Side-chain swaps in an antibody Fv modelled against a DUF5082 domain-containing protein

The target is a DUF5082 domain-containing protein, with the sequence: MLSKYYPEIMKIQLREFKRLSKAHEKAIERLMKMNEPDNMQSHTTQRYWQTHNKIEQCEKEMRTIIEELNELEKRFHWLDNLHQERFHFLTKDEELFKKITGLMDIYK

The starting Fv, its heavy chain (HC) and light chain (LC) each numbered sequentially, is: VH: QVQLQQPGAELVKPGASVKLSCKASGYFFTYYSMHWVKQRPGRGLEWIGRIEAGDGDTAYNEKFKSKATLQVDKPSSTAYMQLSSLTSEDSAVYYCARSFRGPNSPIDYWGQGTTLTVSS VL: QAVVTQESALTTSPGETVTLTCRSSTGAITENSALNWVQEKPDHLFTGLIGGVSYRFPGVPARFSGSLIGDKAALTITGGQTEDEAIYFCALTHNSRAVFGGGTKLTVL

Folding the sequences together gives this model.
Amino acid sequence: MLSKYYPEIMKIQLREFKRLSKAHEKAIERLMKMNEPDNMQSHTTQRYWQTHNKIEQCEKEMRTIIEELNELEKRFHWLDNLHQERFHFLTKDEELFKKITGLMDIYK
Amino acid sequence: QVQLQQPGAELVKPGASVKLSCKASGYFFTYYSMHWVKQRPGRGLEWIGRIEAGDGDTAYNEKFKSKATLQVDKPSSTAYMQLSSLTSEDSAVYYCARSFRGPNSPIDYWGQGTTLTVSS
Amino acid sequence: QAVVTQESALTTSPGETVTLTCRSSTGAITENSALNWVQEKPDHLFTGLIGGVSYRFPGVPARFSGSLIGDKAALTITGGQTEDEAIYFCALTHNSRAVFGGGTKLTVL
Repeated sequence: MLSKYYPEIMKIQLREFKRLSKAHEKAIERLMKMNEPDNMQSHTTQRYWQTHNKIEQCEKEMRTIIEELNELEKRFHWLDNLHQERFHFLTKDEELFKKITGLMDIYK
Repeated sequence: QVQLQQPGAELVKPGASVKLSCKASGYFFTYYSMHWVKQRPGRGLEWIGRIEAGDGDTAYNEKFKSKATLQVDKPSSTAYMQLSSLTSEDSAVYYCARSFRGPNSPIDYWGQGTTLTVSS
Repeated sequence: QAVVTQESALTTSPGETVTLTCRSSTGAITENSALNWVQEKPDHLFTGLIGGVSYRFPGVPARFSGSLIGDKAALTITGGQTEDEAIYFCALTHNSRAVFGGGTKLTVL
């Protein structure tokens, strides 16, 4: 893998992960509302399982990205290379950085 | 691929305790609940209880409240059920089974079960 | 206190259609019920089949379908196969609790 393309590949994957993370959070919130005791539509077959399927799809795609990020870390040590600039690279999205690095640790 | 990995068998003595494990993989553990189910021949499936992996909140079948204790370990994505004061009535297959979090979420994936034998 | 009732046993033949039912003592099963169908094969192998009334889980053969018949849930196997010989449970989830039916033993001869 050409190291000069390393930041570009990372930006694409981080952008896609952010999109999926937002979609995932929205689907989680939607499903939790369906499970609330006073919700008249709590368990309709189509609505519930469509949302459940969306959650699983997001998790599958997000896990794929995390596994790719772990592979890139093994080969290029991109986290180590960003050590001094960690807050600069992800400062406006520290929550996303913590989520990604936490998941990278889990799916190592 | 969602997987729930359980040991195949456990052999224990009467009066002892055992801690059965369920290692989850292939999904984001803390957004889900883990159910535990007992199966004995001719007696069908008995629901033991549920634990929310995210916050540790539990619900138990009253029949099992003094017998079973449910726990999770988030870093290892592992759910546990401890059974205490074992008797021959506790010999059974025990399954873990996943649901999405929340009180009305149906079970979607099952472990392969652990056969527990309580024998002197 | 809920009781979930299923046929104890049914027999079918390869290629035939068979329908299993599931009834709740607490009221009619509807599209809003947190229902699911699960298959147990002889080695304690549990596989989810249907979520809610009719949602077939990914990877489940198309011969399995779910529906409502009156106030009961139904699992239909269209063109059954010898490998469909199993025990079929329905489960209802409510108020953080799951309740299982007694299971239907399906024999395929």

Nothing here has been assayed, and every structure and effect on binding is a model's prediction.

The first design, with tryptophan in place of LC Phe57 in CDR-L2, is predicted to bind as well as the starting Fv, which remains the baseline. Both rings lie against target Trp49, so the larger one apparently does the same job. HC Asn104 and HC Tyr109 pick up hydrogen bonds elsewhere, to no evident benefit.

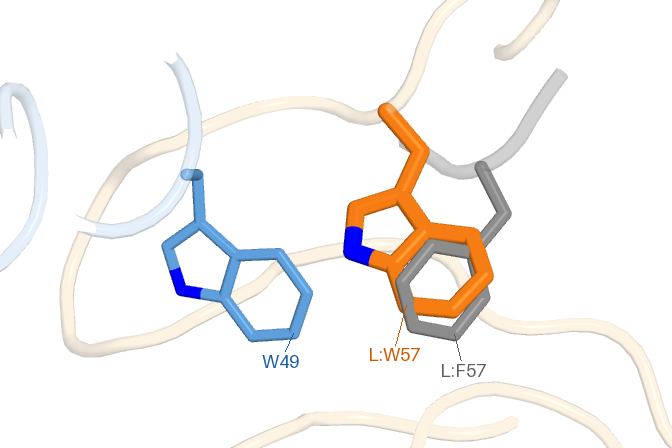
Tryptophan (orange) in place of LC Phe57 (gray), with target Trp49 (blue). These views use one predicted model apiece and draw its polar contacts as dashes; only those that persist from model to model count as bonds in the text.

With aspartate in place of LC Tyr55, the baseline is expected to be by far the better binder. This CDR-L2 tyrosine also rests on target Trp49, and a small carboxylate is probably a poor substitute for a ring against an indole. The variant cannot be placed reliably on the target, however, so its contacts are unknown.

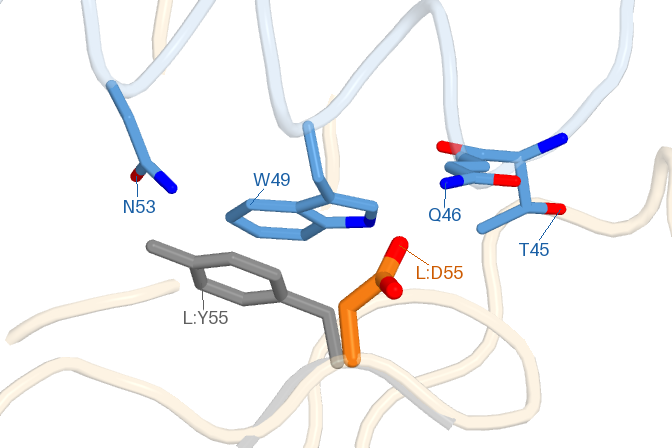
Aspartate in place of LC Tyr55, with target Thr45, Gln46, Trp49 and Asn53.

For aspartate in place of HC Ser105, in CDR-H3, predicted binding stays where it was. Serine hydrogen-bonds to target Asn35 and Tyr48, whereas aspartate bonds to Tyr48 and His52. HC Asp108 meanwhile loses its own bond to His52, which suggests that polar partners are merely exchanged.

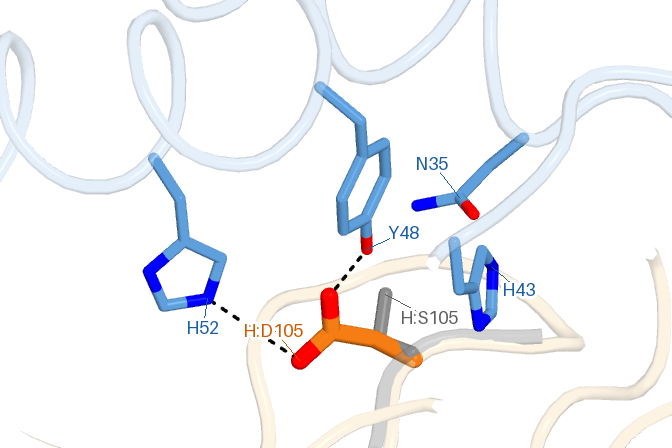
Aspartate in place of HC Ser105, with target Asn35, His43, Tyr48 and His52.

In silico, glutamine in place of HC Asn104 gives an affinity on par with the baseline. The asparagine touches target His43 and bonds to it through its own backbone; the longer glutamine lies against target Asn35 instead. Either arrangement seems acceptable in this part of CDR-H3.

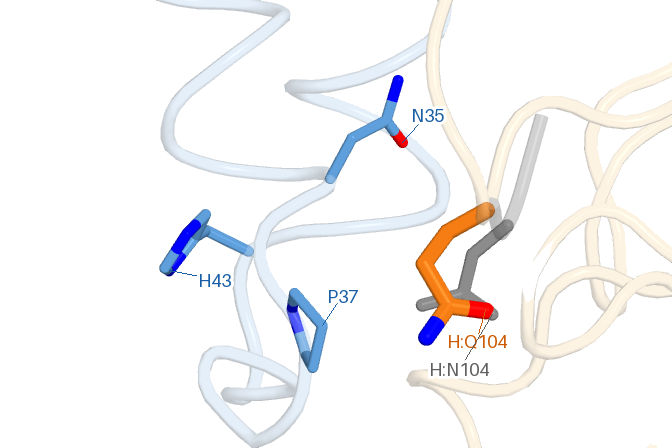
Glutamine in place of HC Asn104, with target Asn35, Pro37 and His43.

Computed affinity is maintained with glutamine in place of the neighbouring HC Pro103. Proline only grazes target Asn35, and glutamine only grazes target Pro37, so there is little contact to lose or gain.

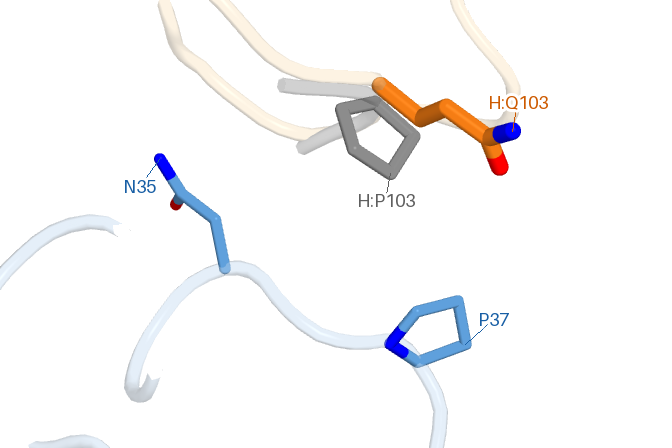
Glutamine in place of HC Pro103, with target Asn35 and Pro37.

The design with arginine in place of HC Tyr109, at the end of CDR-H3, behaves in the model as the baseline's equal. A glancing contact with target Glu56 becomes a salt bridge. HC Arg98 already pairs with that glutamate, which may limit the value of added charge from this position. None of the swaps so far is kept.

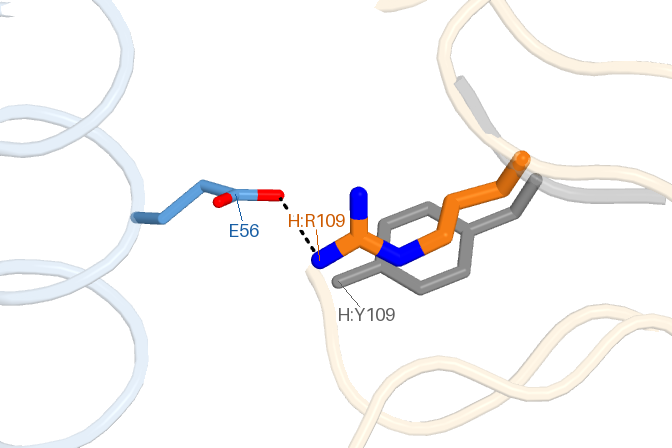
Arginine in place of HC Tyr109, with target Glu56.

Once arginine stands in place of HC Tyr32, in CDR-H1, the baseline is predicted to be far outperformed. Tyrosine lies against target Glu59 and hydrogen-bonds to it, while arginine forms salt bridges with both Glu56 and Glu59. These glutamates sit about one helical turn apart, and the benefit probably comes from a long, positive side chain that spans them, reaching a charge that arginine at HC 109 does not. HC Phe28 also gains contact with target Arg63, and HC Asn104 bonds to the backbone of target Asn35. This design becomes the baseline.

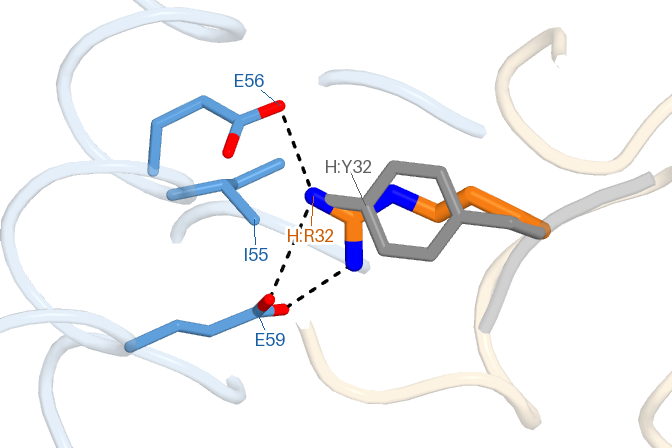
Arginine in place of HC Tyr32, with target Ile55, Glu56 and Glu59.

When tryptophan is put in place of HC Phe28, modelled binding gets worse, and the swap is dropped. This CDR-H1 phenylalanine nestles among target His24, Glu59, Met62, Arg63, Leu103 and Tyr107, with its backbone bonded to Glu59. Tryptophan reaches target Lys99 but gives up that bond and the contacts with Arg63 and Tyr107, and the backbone of HC Tyr27 releases Tyr107 as well. The indole may be too bulky to let the loop seat as before.

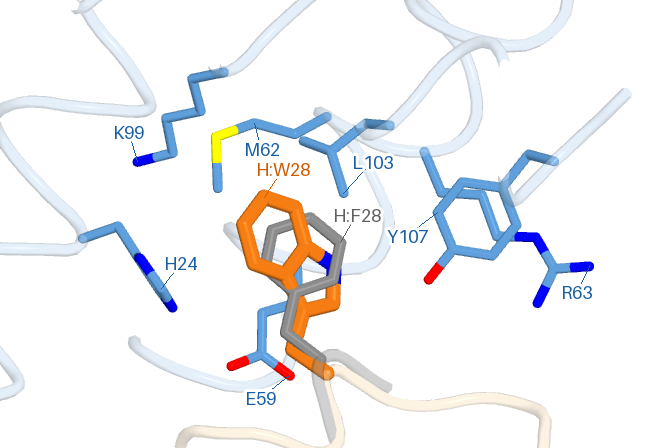
Tryptophan in place of HC Phe28, with target His24, Glu59, Met62, Arg63, Lys99, Leu103 and Tyr107.

Alanine in place of HC Ser105 yields a computed affinity level with that of the baseline, which stands. The hydrogen bond to target Asn35 goes with the hydroxyl, leaving a methyl group that just brushes Asn35 and Tyr48. Since aspartate is also tolerated here, that bond appears dispensable.

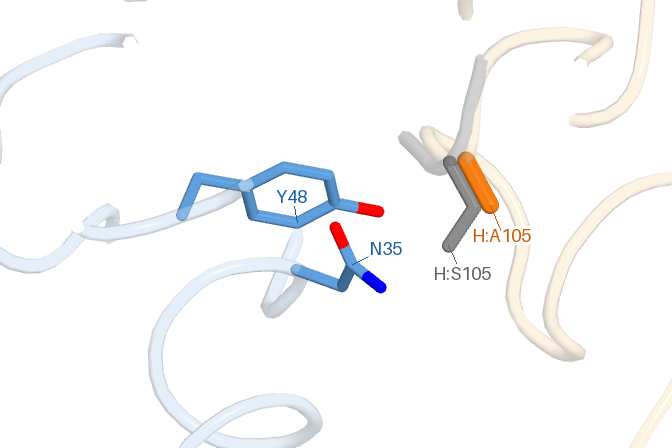
Alanine in place of HC Ser105, with target Asn35 and Tyr48.

Predicted affinity holds steady with threonine in place of HC Pro103, and the baseline is retained. Threonine has no persistent target contact, where proline had only a faint one with Asn35. Together with the glutamine result, this suggests that the loop does not depend on proline's rigidity.

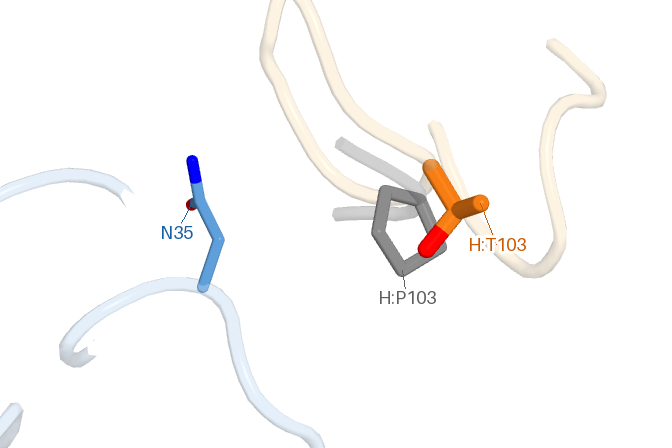
Threonine in place of HC Pro103, with target Asn35.

The design with arginine in place of LC Gly51, a framework residue, is modelled as a compromised binder and is set aside. Glycine's backbone hydrogen-bonds to target Trp49. Arginine lies against that ring instead, while LC Phe57 loses contact with it and HC Asp108 loses its bond to target His52. The long side chain plausibly crowds a spot where the backbone needs to come close.

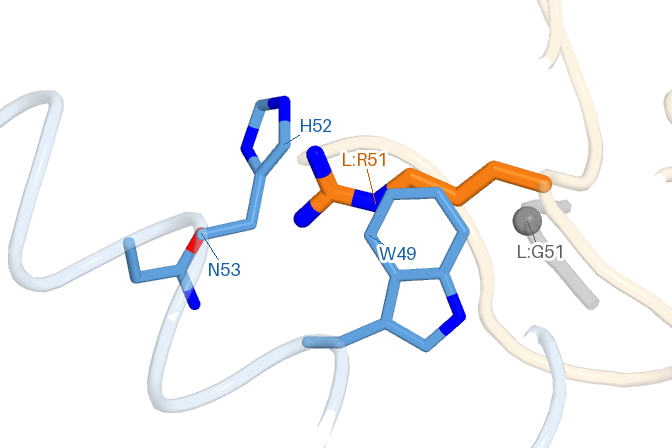
Arginine in place of LC Gly51, with target Trp49, His52 and Asn53.

If asparagine is put in place of HC Phe100, in CDR-H3, the baseline is expected to be surpassed. Phenylalanine sits on a hydrophobic patch of target Ile28, Leu31, Met32 and Ile55. Asparagine keeps only Leu31 from this patch but hydrogen-bonds to target Tyr48 and His52, while HC Asp108 lets go of His52. Further off, LC Glu31 gains hydrogen bonds to target Thr45, including one between the backbones. A compact amide that can both donate and accept seems to suit the polar edge of the patch well enough to outweigh the lost hydrophobic contact. The swap joins HC Arg32 in the new baseline.

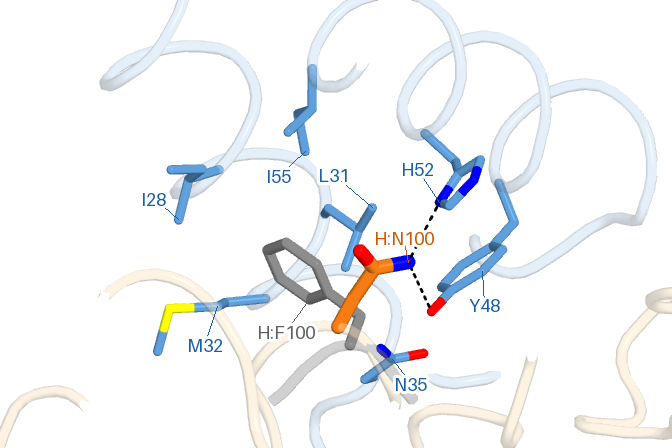
Asparagine in place of HC Phe100, with target Ile28, Leu31, Met32, Tyr48, His52 and Ile55.

With arginine in place of HC Tyr27, in CDR-H1, predicted binding gets far worse, so the baseline stays. Arginine preserves the backbone bond to target Tyr107 and adds contacts with target Leu103 and Ile106. However, HC Phe28 loses its backbone bond to target Glu59 and its contact with Tyr107, and HC Asn104 loses its bond to target Asn35. The tyrosine ring may help shape the loop, so that replacing it with a flexible, charged chain shifts the pose.

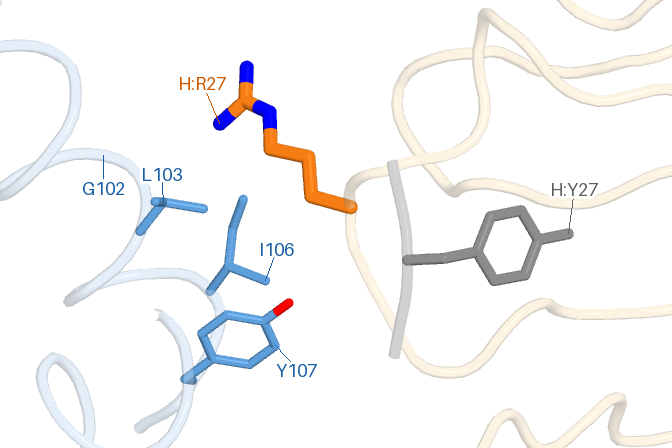
Arginine in place of HC Tyr27, with the previous binder overlaid on the new pose beside target Leu103, Ile106 and Tyr107.

In silico, leucine in place of HC Phe28 matches the affinity of the baseline, which is kept. Leucine no longer reaches target Met62, Arg63 or Leu103, and HC Tyr27 again loses its bond to target Tyr107. Unlike tryptophan, though, leucine retains the backbone bond to target Glu59 and its own contact with Tyr107. These features may matter more than the extent of packing.

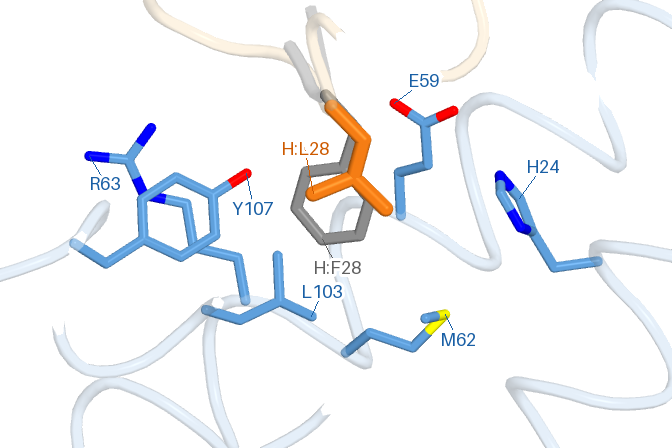
Leucine in place of HC Phe28, with target His24, Glu59, Met62, Arg63, Leu103 and Tyr107.

Computed affinity decreases with aspartate in place of LC Asn32, in CDR-L1, and the swap is not adopted. Asparagine hydrogen-bonds to the target backbone at Gln41 and His43. Aspartate still touches Gln41 but makes neither bond, and LC Glu31 loses its backbone pairing with target Thr45. The likely cause is that a carboxylate, though similar in shape to the amide, cannot donate hydrogen bonds to backbone carbonyls.

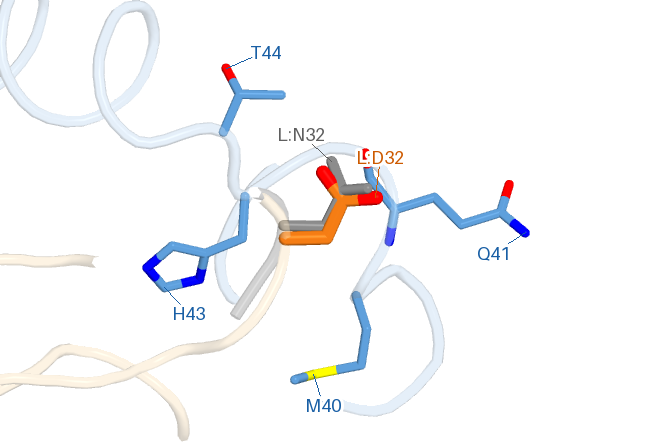
Aspartate in place of LC Asn32, with target Met40, Gln41, His43 and Thr44.

The design with phenylalanine in place of HC Tyr27 is predicted to be equivalent to the baseline and does not replace it. The backbone bond to target Tyr107 persists, and HC Gly26 gains one to target Arg63. Set beside the arginine result, this suggests that the ring matters here and its hydroxyl does not.

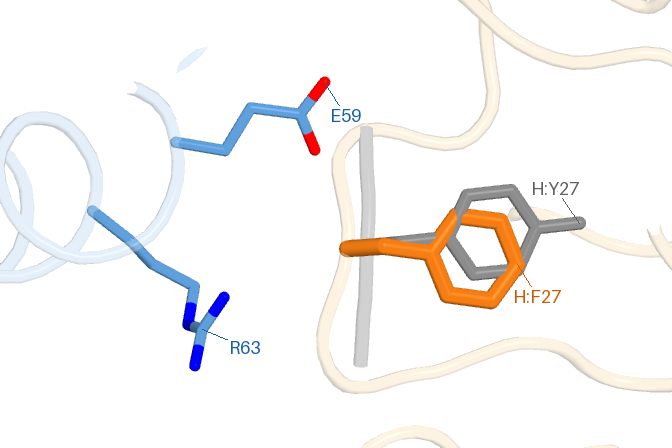
Phenylalanine in place of HC Tyr27, with target Glu59 and Arg63.

The best design overall carries arginine in place of HC Tyr32 and asparagine in place of HC Phe100. Its interface is modelled with confidence, and it is predicted to bind far better than the starting Fv. Its sequence is: VH: QVQLQQPGAELVKPGASVKLSCKASGYFFTYRSMHWVKQRPGRGLEWIGRIEAGDGDTAYNEKFKSKATLQVDKPSSTAYMQLSSLTSEDSAVYYCARSNRGPNSPIDYWGQGTTLTVSS VL: QAVVTQESALTTSPGETVTLTCRSSTGAITENSALNWVQEKPDHLFTGLIGGVSYRFPGVPARFSGSLIGDKAALTITGGQTEDEAIYFCALTHNSRAVFGGGTKLTVL

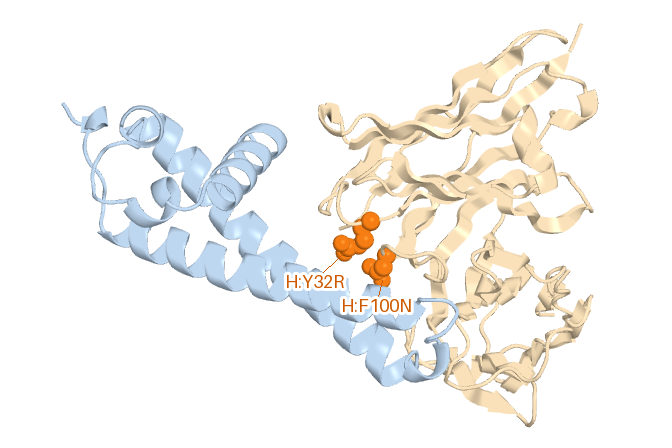
The final complex, with the target pale blue, the binder pale orange and the changed side chains as orange spheres.

For this target, the predictions favor arginine at HC 32, spanning target Glu56 and Glu59 alongside HC Arg98, and a small amide at HC 100, facing target Tyr48 and His52. In CDR-H1 they favor an aromatic ring at HC 27 and a moderately sized hydrophobic residue, phenylalanine or leucine, at HC 28. Around target Trp49 they favor tyrosine at LC 55, an aromatic ring at LC 57 and glycine at LC 51, while the target backbone at Gln41 and His43 is served by a hydrogen-bond donor at LC 32. HC 103, 104, 105 and 109 tolerate the swaps tried without predicted gain. The swaps to avoid, by the same predictions, are above all aspartate at LC 55 and arginine at HC 27, followed by tryptophan at HC 28, arginine at LC 51 and aspartate at LC 32.